How can a small helical binder cover a broad patch of aliphatic and aromatic side chains while accommodating the arginines and lysines among them? That is the problem posed by this site on a bacterial CMD domain protein.

Target sequence: MTIFETTALQISGISETSKIGKIISKRSEIFKMSQKAENSVIFPRVCGAFPHELRAWIACYISKKANHIKLANKFLKNANKNATWTNPNCNTKIDLKILISFVDKVSNNTKDVEAKDITILQKAGLADEDIVRLCQLIAFVSFQIRVITGLELVNRGKNE

Starting minibinder, 63 residues: MDDEEEEAIDKYLDGIKFQVEYFIRLISSKGGKKEKIIKFIKDFDEEGQKAEEKFEKRKERDK

Structure prediction before any mutation:
């Protein structure tokens, strides 16, 4: 897989043969690291309370709310919001309304996140390590949207 | 071909590199307690906003 097949470059529409693609090829380690980070939050070996398909659904949801439909559709391919009840090894079932409310706050109102928001998740049955995993996922997806949006602007300016 | 444009793109890529490395440090941390995660989320978001401010066209779209 080339770096141009990574989520960041594929969704941004940057081809290997373009002027921008040639510049980016000189900095390929950035996109290799970014793709490894994505895989670690979407497809971790140890899922905890969040199976891969639920993680992809959360990423899709965040992308849709940010109005990045192309990225949302990429995550949708692996998404299932009901994955916790279809996995026999998953004993944690969180109320989706509580999950969605937290995801919205962290992704859209980050400065307002408080300890009481964590307490709500604990009372809903999440262990501390699962809360950390959820936060890492949300933070990465928000970052990836910024990266892709910036790359789209850079790419569009060079194609005129 | 414009050297100033290429340098601006490289500086933007430097910002992405910094953020990716910062995130990788977070996920590599073995001390992932909930008290530290709120501070990280806020600090990480703030660094992302700083990187965006150097890209003027992006400001006009995000507002």
């Amino acid at each position: 897989m080339t770096i141009f097949e990574t989520t960041a470059l594929q969704i941004s529409g940057i081809s290997e043969t373009s002027k921008i693609g040639k510049i980016i090829s000189k900095r390929s380690e950035i996109f290799k690291m970014s793709q490894k980070a994505e895989n670690s939050v979407i497809f971790p070996r140890v899922c905890g309370a969040f199976p891969h398909e639920l993680r992809a659904w959360i990423a899709c949801y965040i992308s849709k709310k940010a109005n990045h439909i192309k990225l949302a559709n990429k995550f949708l391919k692996n998404a299932n919001k009901n994955a916790t009840w279809t996995n026999p090894n998953c004993n944690t079932k969180i109320d989706l309304k509580i999950l969605i409310s937290f995801v919205d706050k962290v992704s859209n109102n980050t400065k307002d996140v408080e300890a009481k928001d964590i307490t709500i998740l604990q009372k809903a049955g999440l262990a501390d390590e699962d809360i950390v995993r959820l936060c890492q996922l949300i933070a990465f997806v928000s970052f990836q949207i910024r990266v892709i949006t910036g790359l789209e602007l850079v790419n569009r300016g060079k194609n005129e | 071909m414009d050297d100033e444009e290429e340098e601006a793109i490289d500086k933007y890529l430097d910002g992405i590199k910094f953020q990716v490395e910062y995130f990788i440090r977070l996920i590599s941390s073995k001390g992932g307690k909930k008290e530290k995660i709120i501070k990280f989320i806020k600090d990480f978001d703030e660094e992302g906003q700083k990187a965006e401010e150097k890209f003027e066209k992006r400001k006009e779209r995000d507002k």

All structures and effects here are computed predictions, with no binding measured. Edits always name binder residues, and each mutant is made from and compared with the working design, the best so far.

Q: Binder D10 forms a salt bridge with target R27, I24 touches target M33, and F44 lies against target A139 and F143. What does D10E/I24V/F44N do?

A: Computed binding goes down sharply. N44 hydrogen-bonds to target R146 but gives up the ring's contacts, a likely cost. E10 also loses the salt bridge.

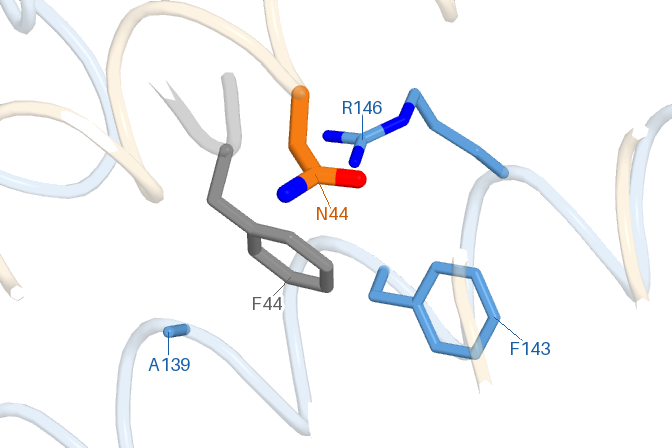
F44N beside target A139, F143 and R146, with the old side chain gray, the new one orange and target residues blue. The close-ups each come from a single predicted structure, whose polar contacts are dashed; a bond that most other predictions lack is treated as absent in the text.

Q: Binder I16 meets target I30 and V147, L26 meets target Q136, and I41 meets target V106 and C135. How does I16V/L26F/I41L fare?

A: It is superior by the score and becomes the working design. The edited residues keep their partners, while binder F23 adds target A139. A better nonpolar fit is plausible, though no single edit can be credited.

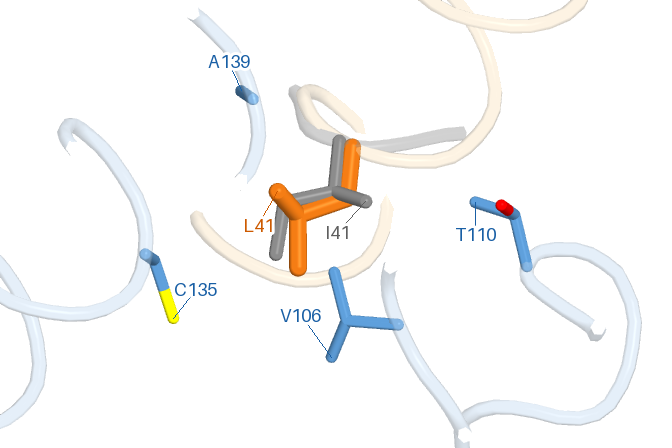
I41L with target V106, T110, C135 and A139.

Q: Binder I38 touches target V113, E114, A115 and I118, L41 touches target V106 and C135, and G48 grazes target R146. What follows from I38H/L41H/G48Q?

A: The mutant is predicted to be very harmful. H38 loses target V113 and I118, and H41 puts a polar ring in nonpolar surroundings, probably a poor match.

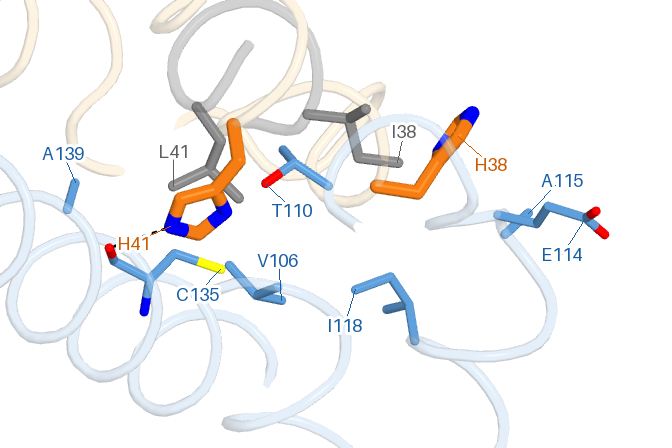
L41H and I38H with target V106, A115, I118 and C135.

Q: Binder E5 pairs with target K158, D10 pairs with target R27, and I38 reaches target I118. What about E5W/D10Q/I38V?

A: Computed binding hardly moves, and the working design stays. W5 finds target I20 and I23, and Q10 hydrogen-bonds to target R27, perhaps offsetting the lost salt bridges and valine's shorter reach.

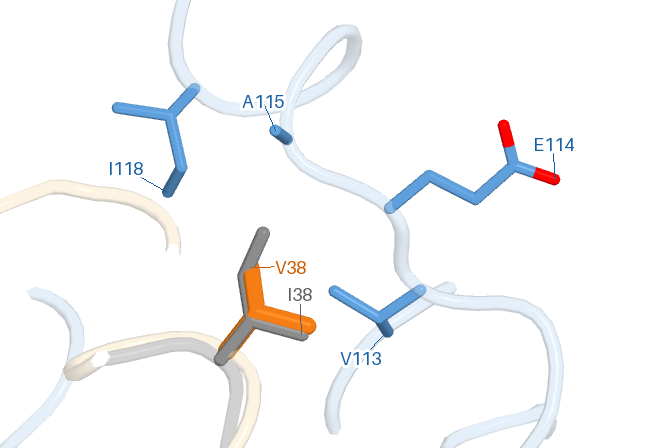
I38V with target V113, E114, A115 and I118.

Q: Binder K34 hydrogen-bonds to target T119, F44 covers target A139 and F143, and D45 pairs with target R146. How does K34H/F44S/D45E compare?

A: It is far inferior by the score. E45 keeps the salt bridge and H34 bonds to target Q122, but S44 only brushes target A139. Losing the ring at 44 is again the suspected cause.

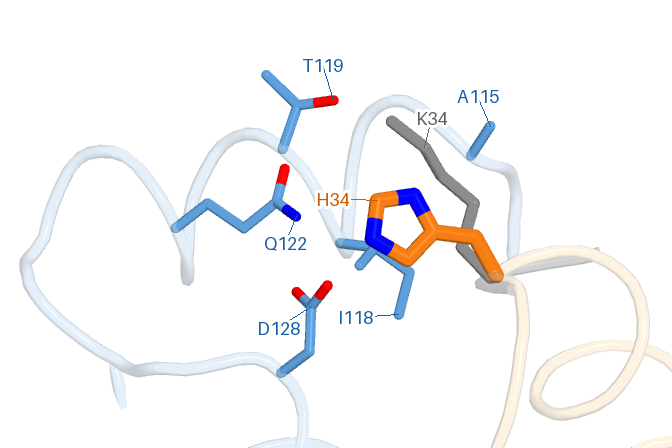
K34H with target I118, T119 and Q122.

Q: Binder F40 grazes target A139, K42 bonds to the backbone of target K111 and V113, and F55 touches target V154. What does F40G/K42Y/F55Y bring?

A: A large drop in computed binding. Y42 retains the bond to target V113, but G40 and Y55 make no lasting contact. Glycine may also destabilize the binder's second helix.

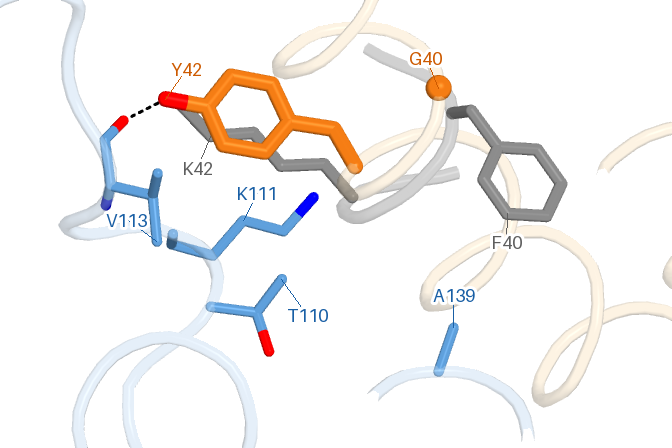
K42Y and F40G with target T110, K111, V113 and A139.

Q: Binder M1 touches target I20, I23 and K158, L13 rests on target R27 and F31, and Q49 skims target R146. How does M1E/L13H/Q49S do?

A: These edits are predicted to be strongly harmful. S49 bonds to target R146, but E1 disengages. H13 sits against target I30 and F31, where burying a polar ring probably costs.

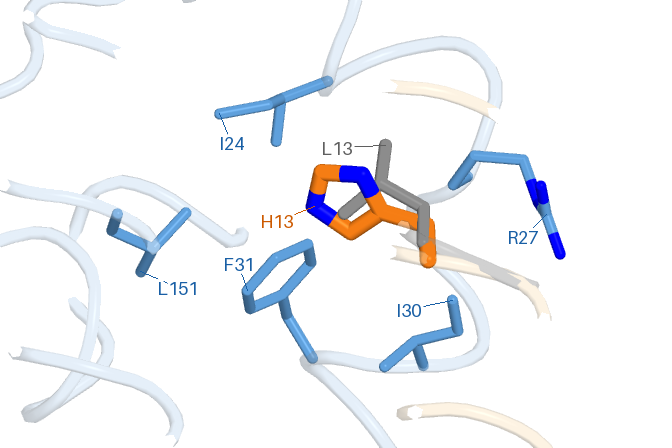
L13H with target R27, I30 and F31.

Q: Binder V20 meets target M33, S34 and F143, loop residue G31 grazes target V132, and L41 meets target V106 and C135. What happens with V20F/G31A/L41M?

A: Computed binding goes far down. F20 adds target A37, while M41 trades target V106 for A139. Binder V16 and E21 lose contacts, suggesting that the bulky ring displaces the first helix.

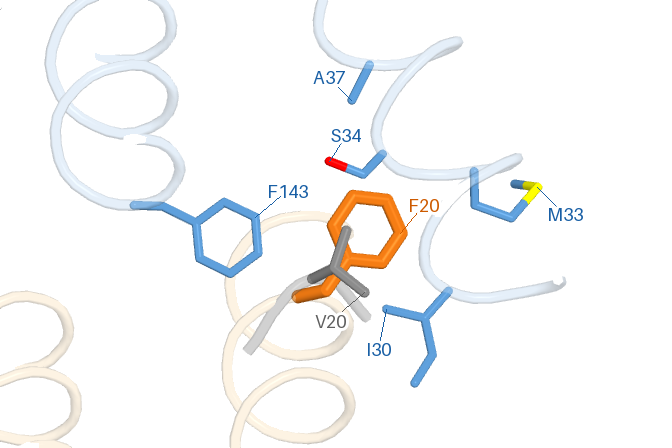
V20F with target M33, S34, A37 and F143.

Q: Binder Q19 and V20 touch target F143, while F23 spans target A37, V41, Q136, A139 and F140. Where does Q19M/V20N/F23T land?

A: By the score, it is much inferior. N20 gains hydrogen bonds, including to target S34, but T23 keeps only target F140. The polar bonds apparently cannot replace the ring's broad coverage.

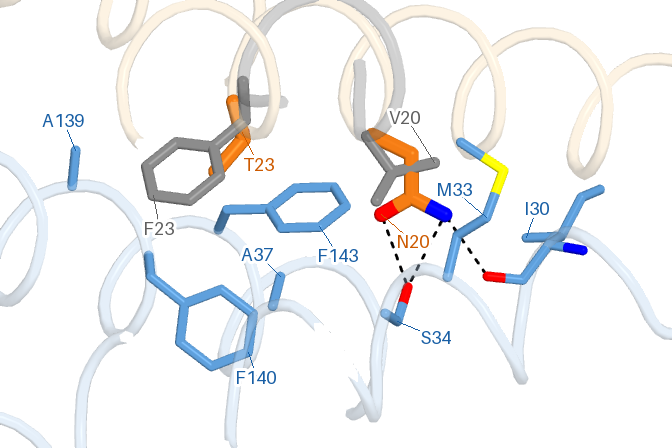
V20N and F23T with target S34, A37, F140 and F143.

Q: Binder Y12 bonds to the backbone of target V147, L13 touches target R27 and F31, and L41 touches target V106 and C135. What comes of Y12L/L13W/L41F?

A: The combination is predicted to be very harmful. The binder cannot be placed reliably, so contacts offer no explanation. Crowding at 13 and 41 is only a guess.

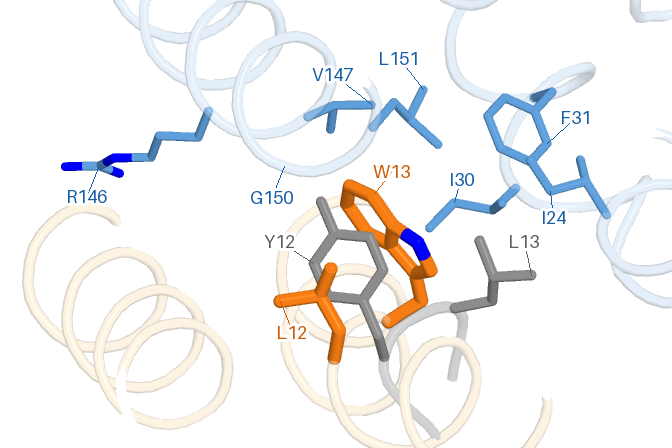
L13W and Y12L with target F31, V147 and G150.

Q: Binder F26 lies on target Q136, L41 on target V106 and C135, and K42 bonds to the target backbone. What is the effect of F26H/L41Y/K42N?

A: Computed binding goes down steeply. Y41 bonds to the backbone of target V106 but leaves target C135, and N42 loses the lysine's bonds. Tyrosine may be too large for position 41.

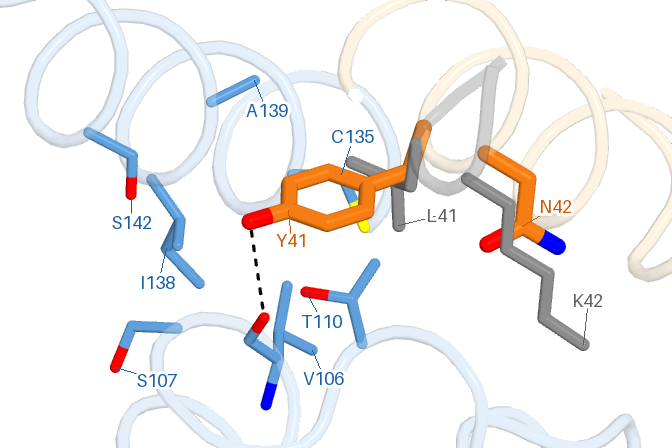
L41Y and K42N with target V106, T110, C135 and I138.

Q: Binder Y12 bonds to the backbone of target V147, E52 forms a salt bridge with target R146, and K59 grazes target L153. How does Y12F/E52K/K59M fare?

A: It is predicted to be helpful and becomes the working design. F12 lies against target V147, G150 and L151, and M59 against target L153. K52 still touches target R146, to which binder Q19 now hydrogen-bonds. Added nonpolar contact plausibly outweighs the lost polar bonds.

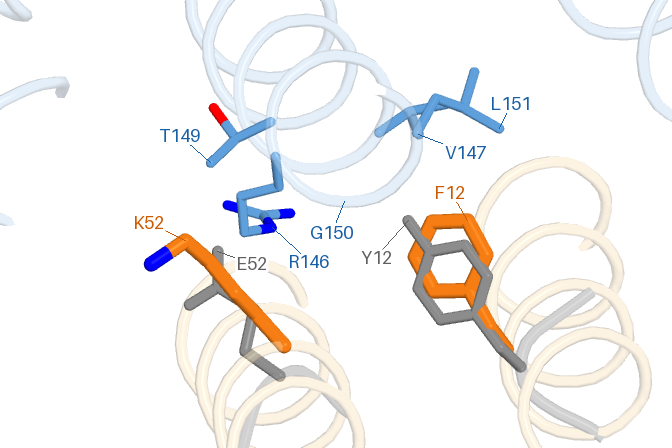
Y12F and E52K with target R146, V147, G150 and L151.

Q: Binder I38 reaches target A115 and I118, D43 has no stable partner, and Q49 skims target R146. What does I38V/D43S/Q49L do?

A: It is predicted to be harmless, but is not kept. V38 again holds only target V113 and E114, so isoleucine's extra reach seems dispensable.

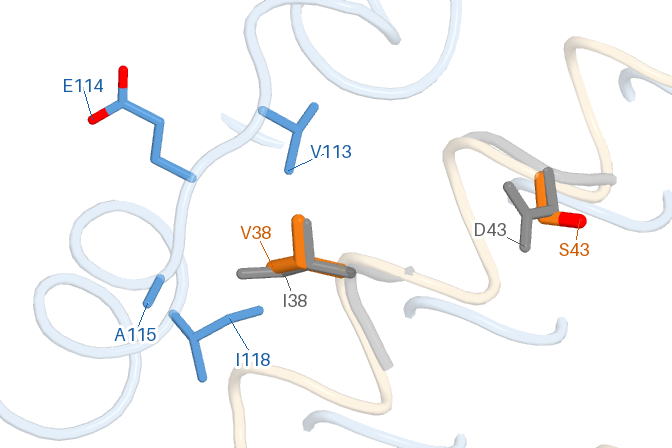
I38V and D43S with target V113, E114, A115 and I118.

Q: Binder F12 covers target V147, G150 and L151, V20 meets target M33, S34 and F143, and G48 grazes target R146. What about F12W/V20Y/G48E?

A: This mutant is inferior by the score. W12 keeps the same partners and Y20 bonds to target S34 and Q144, but binder L13 and V16 lose nonpolar contacts. A ring at 20 may again disturb its neighbors.

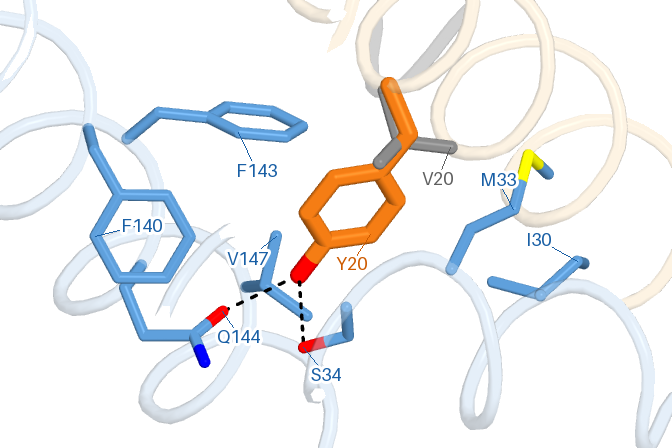
V20Y with target M33, S34, F143 and Q144.

Q: Binder K17 touches target I30, K42 bonds to the backbone of target K111 and V113, and K63 brushes target R156. How does K17E/K42E/K63A compare?

A: Computed binding is about level, so the working design stands. E42 loses the backbone bonds, while E17 gains a salt bridge to target R27 that may compensate.

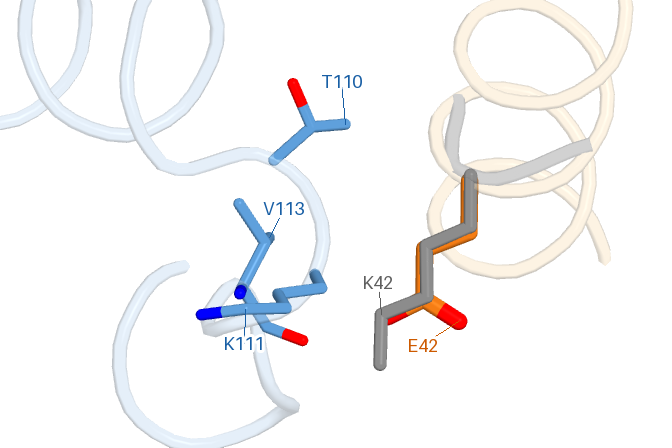
K42E with target T110, K111 and V113.

Q: Binder F23 sits among target A37, V41 and F140, I24 touches target M33, and Q49 skims target R146. What follows from F23Y/I24V/Q49N?

A: The score is essentially unchanged, and the edits are not carried forward. V24 loses its contact. Y23 leaves target V41 but bonds to the backbone of target Q136, and retaining the ring probably preserves the fit.

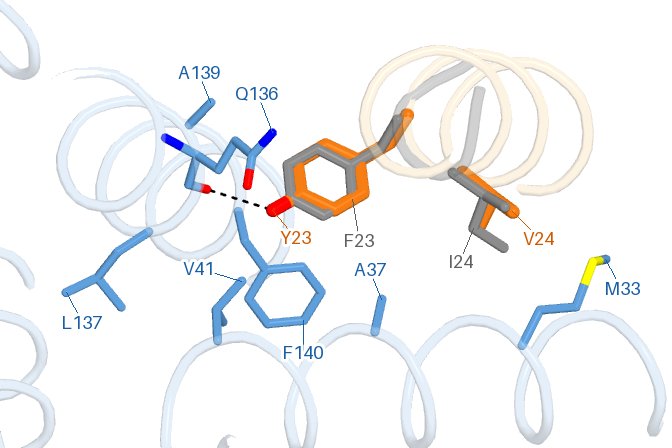
F23Y and I24V with target M33, A37, Q136 and F140.

Q: Binder E21 touches target M33, loop residue K30 has no stable partner, and F55 covers target G150, L153 and V154. What happens with E21M/K30P/F55L?

A: The edits are predicted to be harmless, with no gain to keep. M21 and L55 hold the same partners, suggesting that leucine can do the ring's job here.

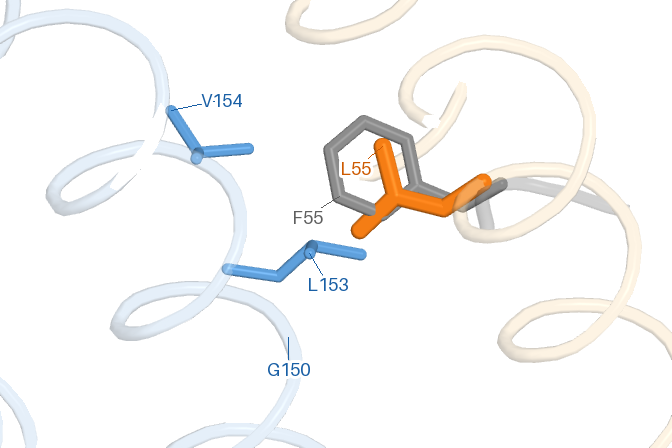
F55L with target G150, L153 and V154.

The best design overall carries Y12F/I16V/L26F/I41L/E52K/K59M. It is superior to the start by the score, and its interface is predicted with confidence.

Final sequence: MDDEEEEAIDKFLDGVKFQVEYFIRFISSKGGKKEKIIKFLKDFDEEGQKAKEKFEKRMERDK

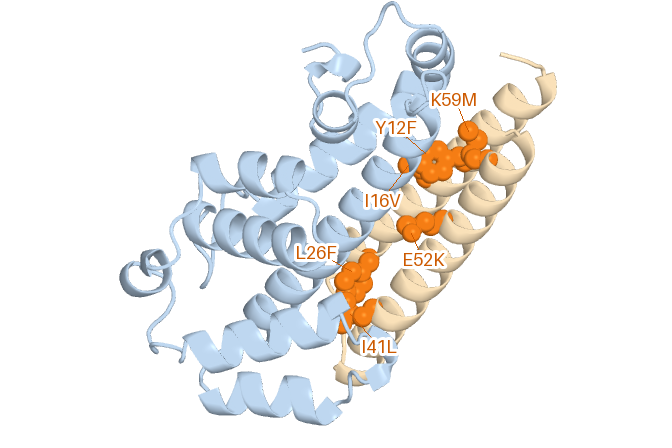
The final complex, with the target pale blue, the binder pale orange and side chains that differ from the start as orange spheres.

The predictions favor a closely fitted nonpolar face across both binder helices, although grouped edits make each positional preference an inference. On the first helix, they favor phenylalanine at 12 against target V147 and L151, leucine at 13 against target F31, compact valines at 16 and 20, and an aromatic ring at 23 beside target F140. On the second, they favor isoleucine or valine at 38, leucine at 41 against target V106 and C135, phenylalanine at 44 against target F143, and nonpolar side chains at 55 and 59 near target L153.

Binder D14 and D45 retain salt bridges to target R27 and R146, while charges at binder 10, 42 and 52 appear negotiable. The predictions disfavor small polar replacements for the rings at 23 and 44, and bulky or polar side chains at 13, 20 and 41, even where they add hydrogen bonds.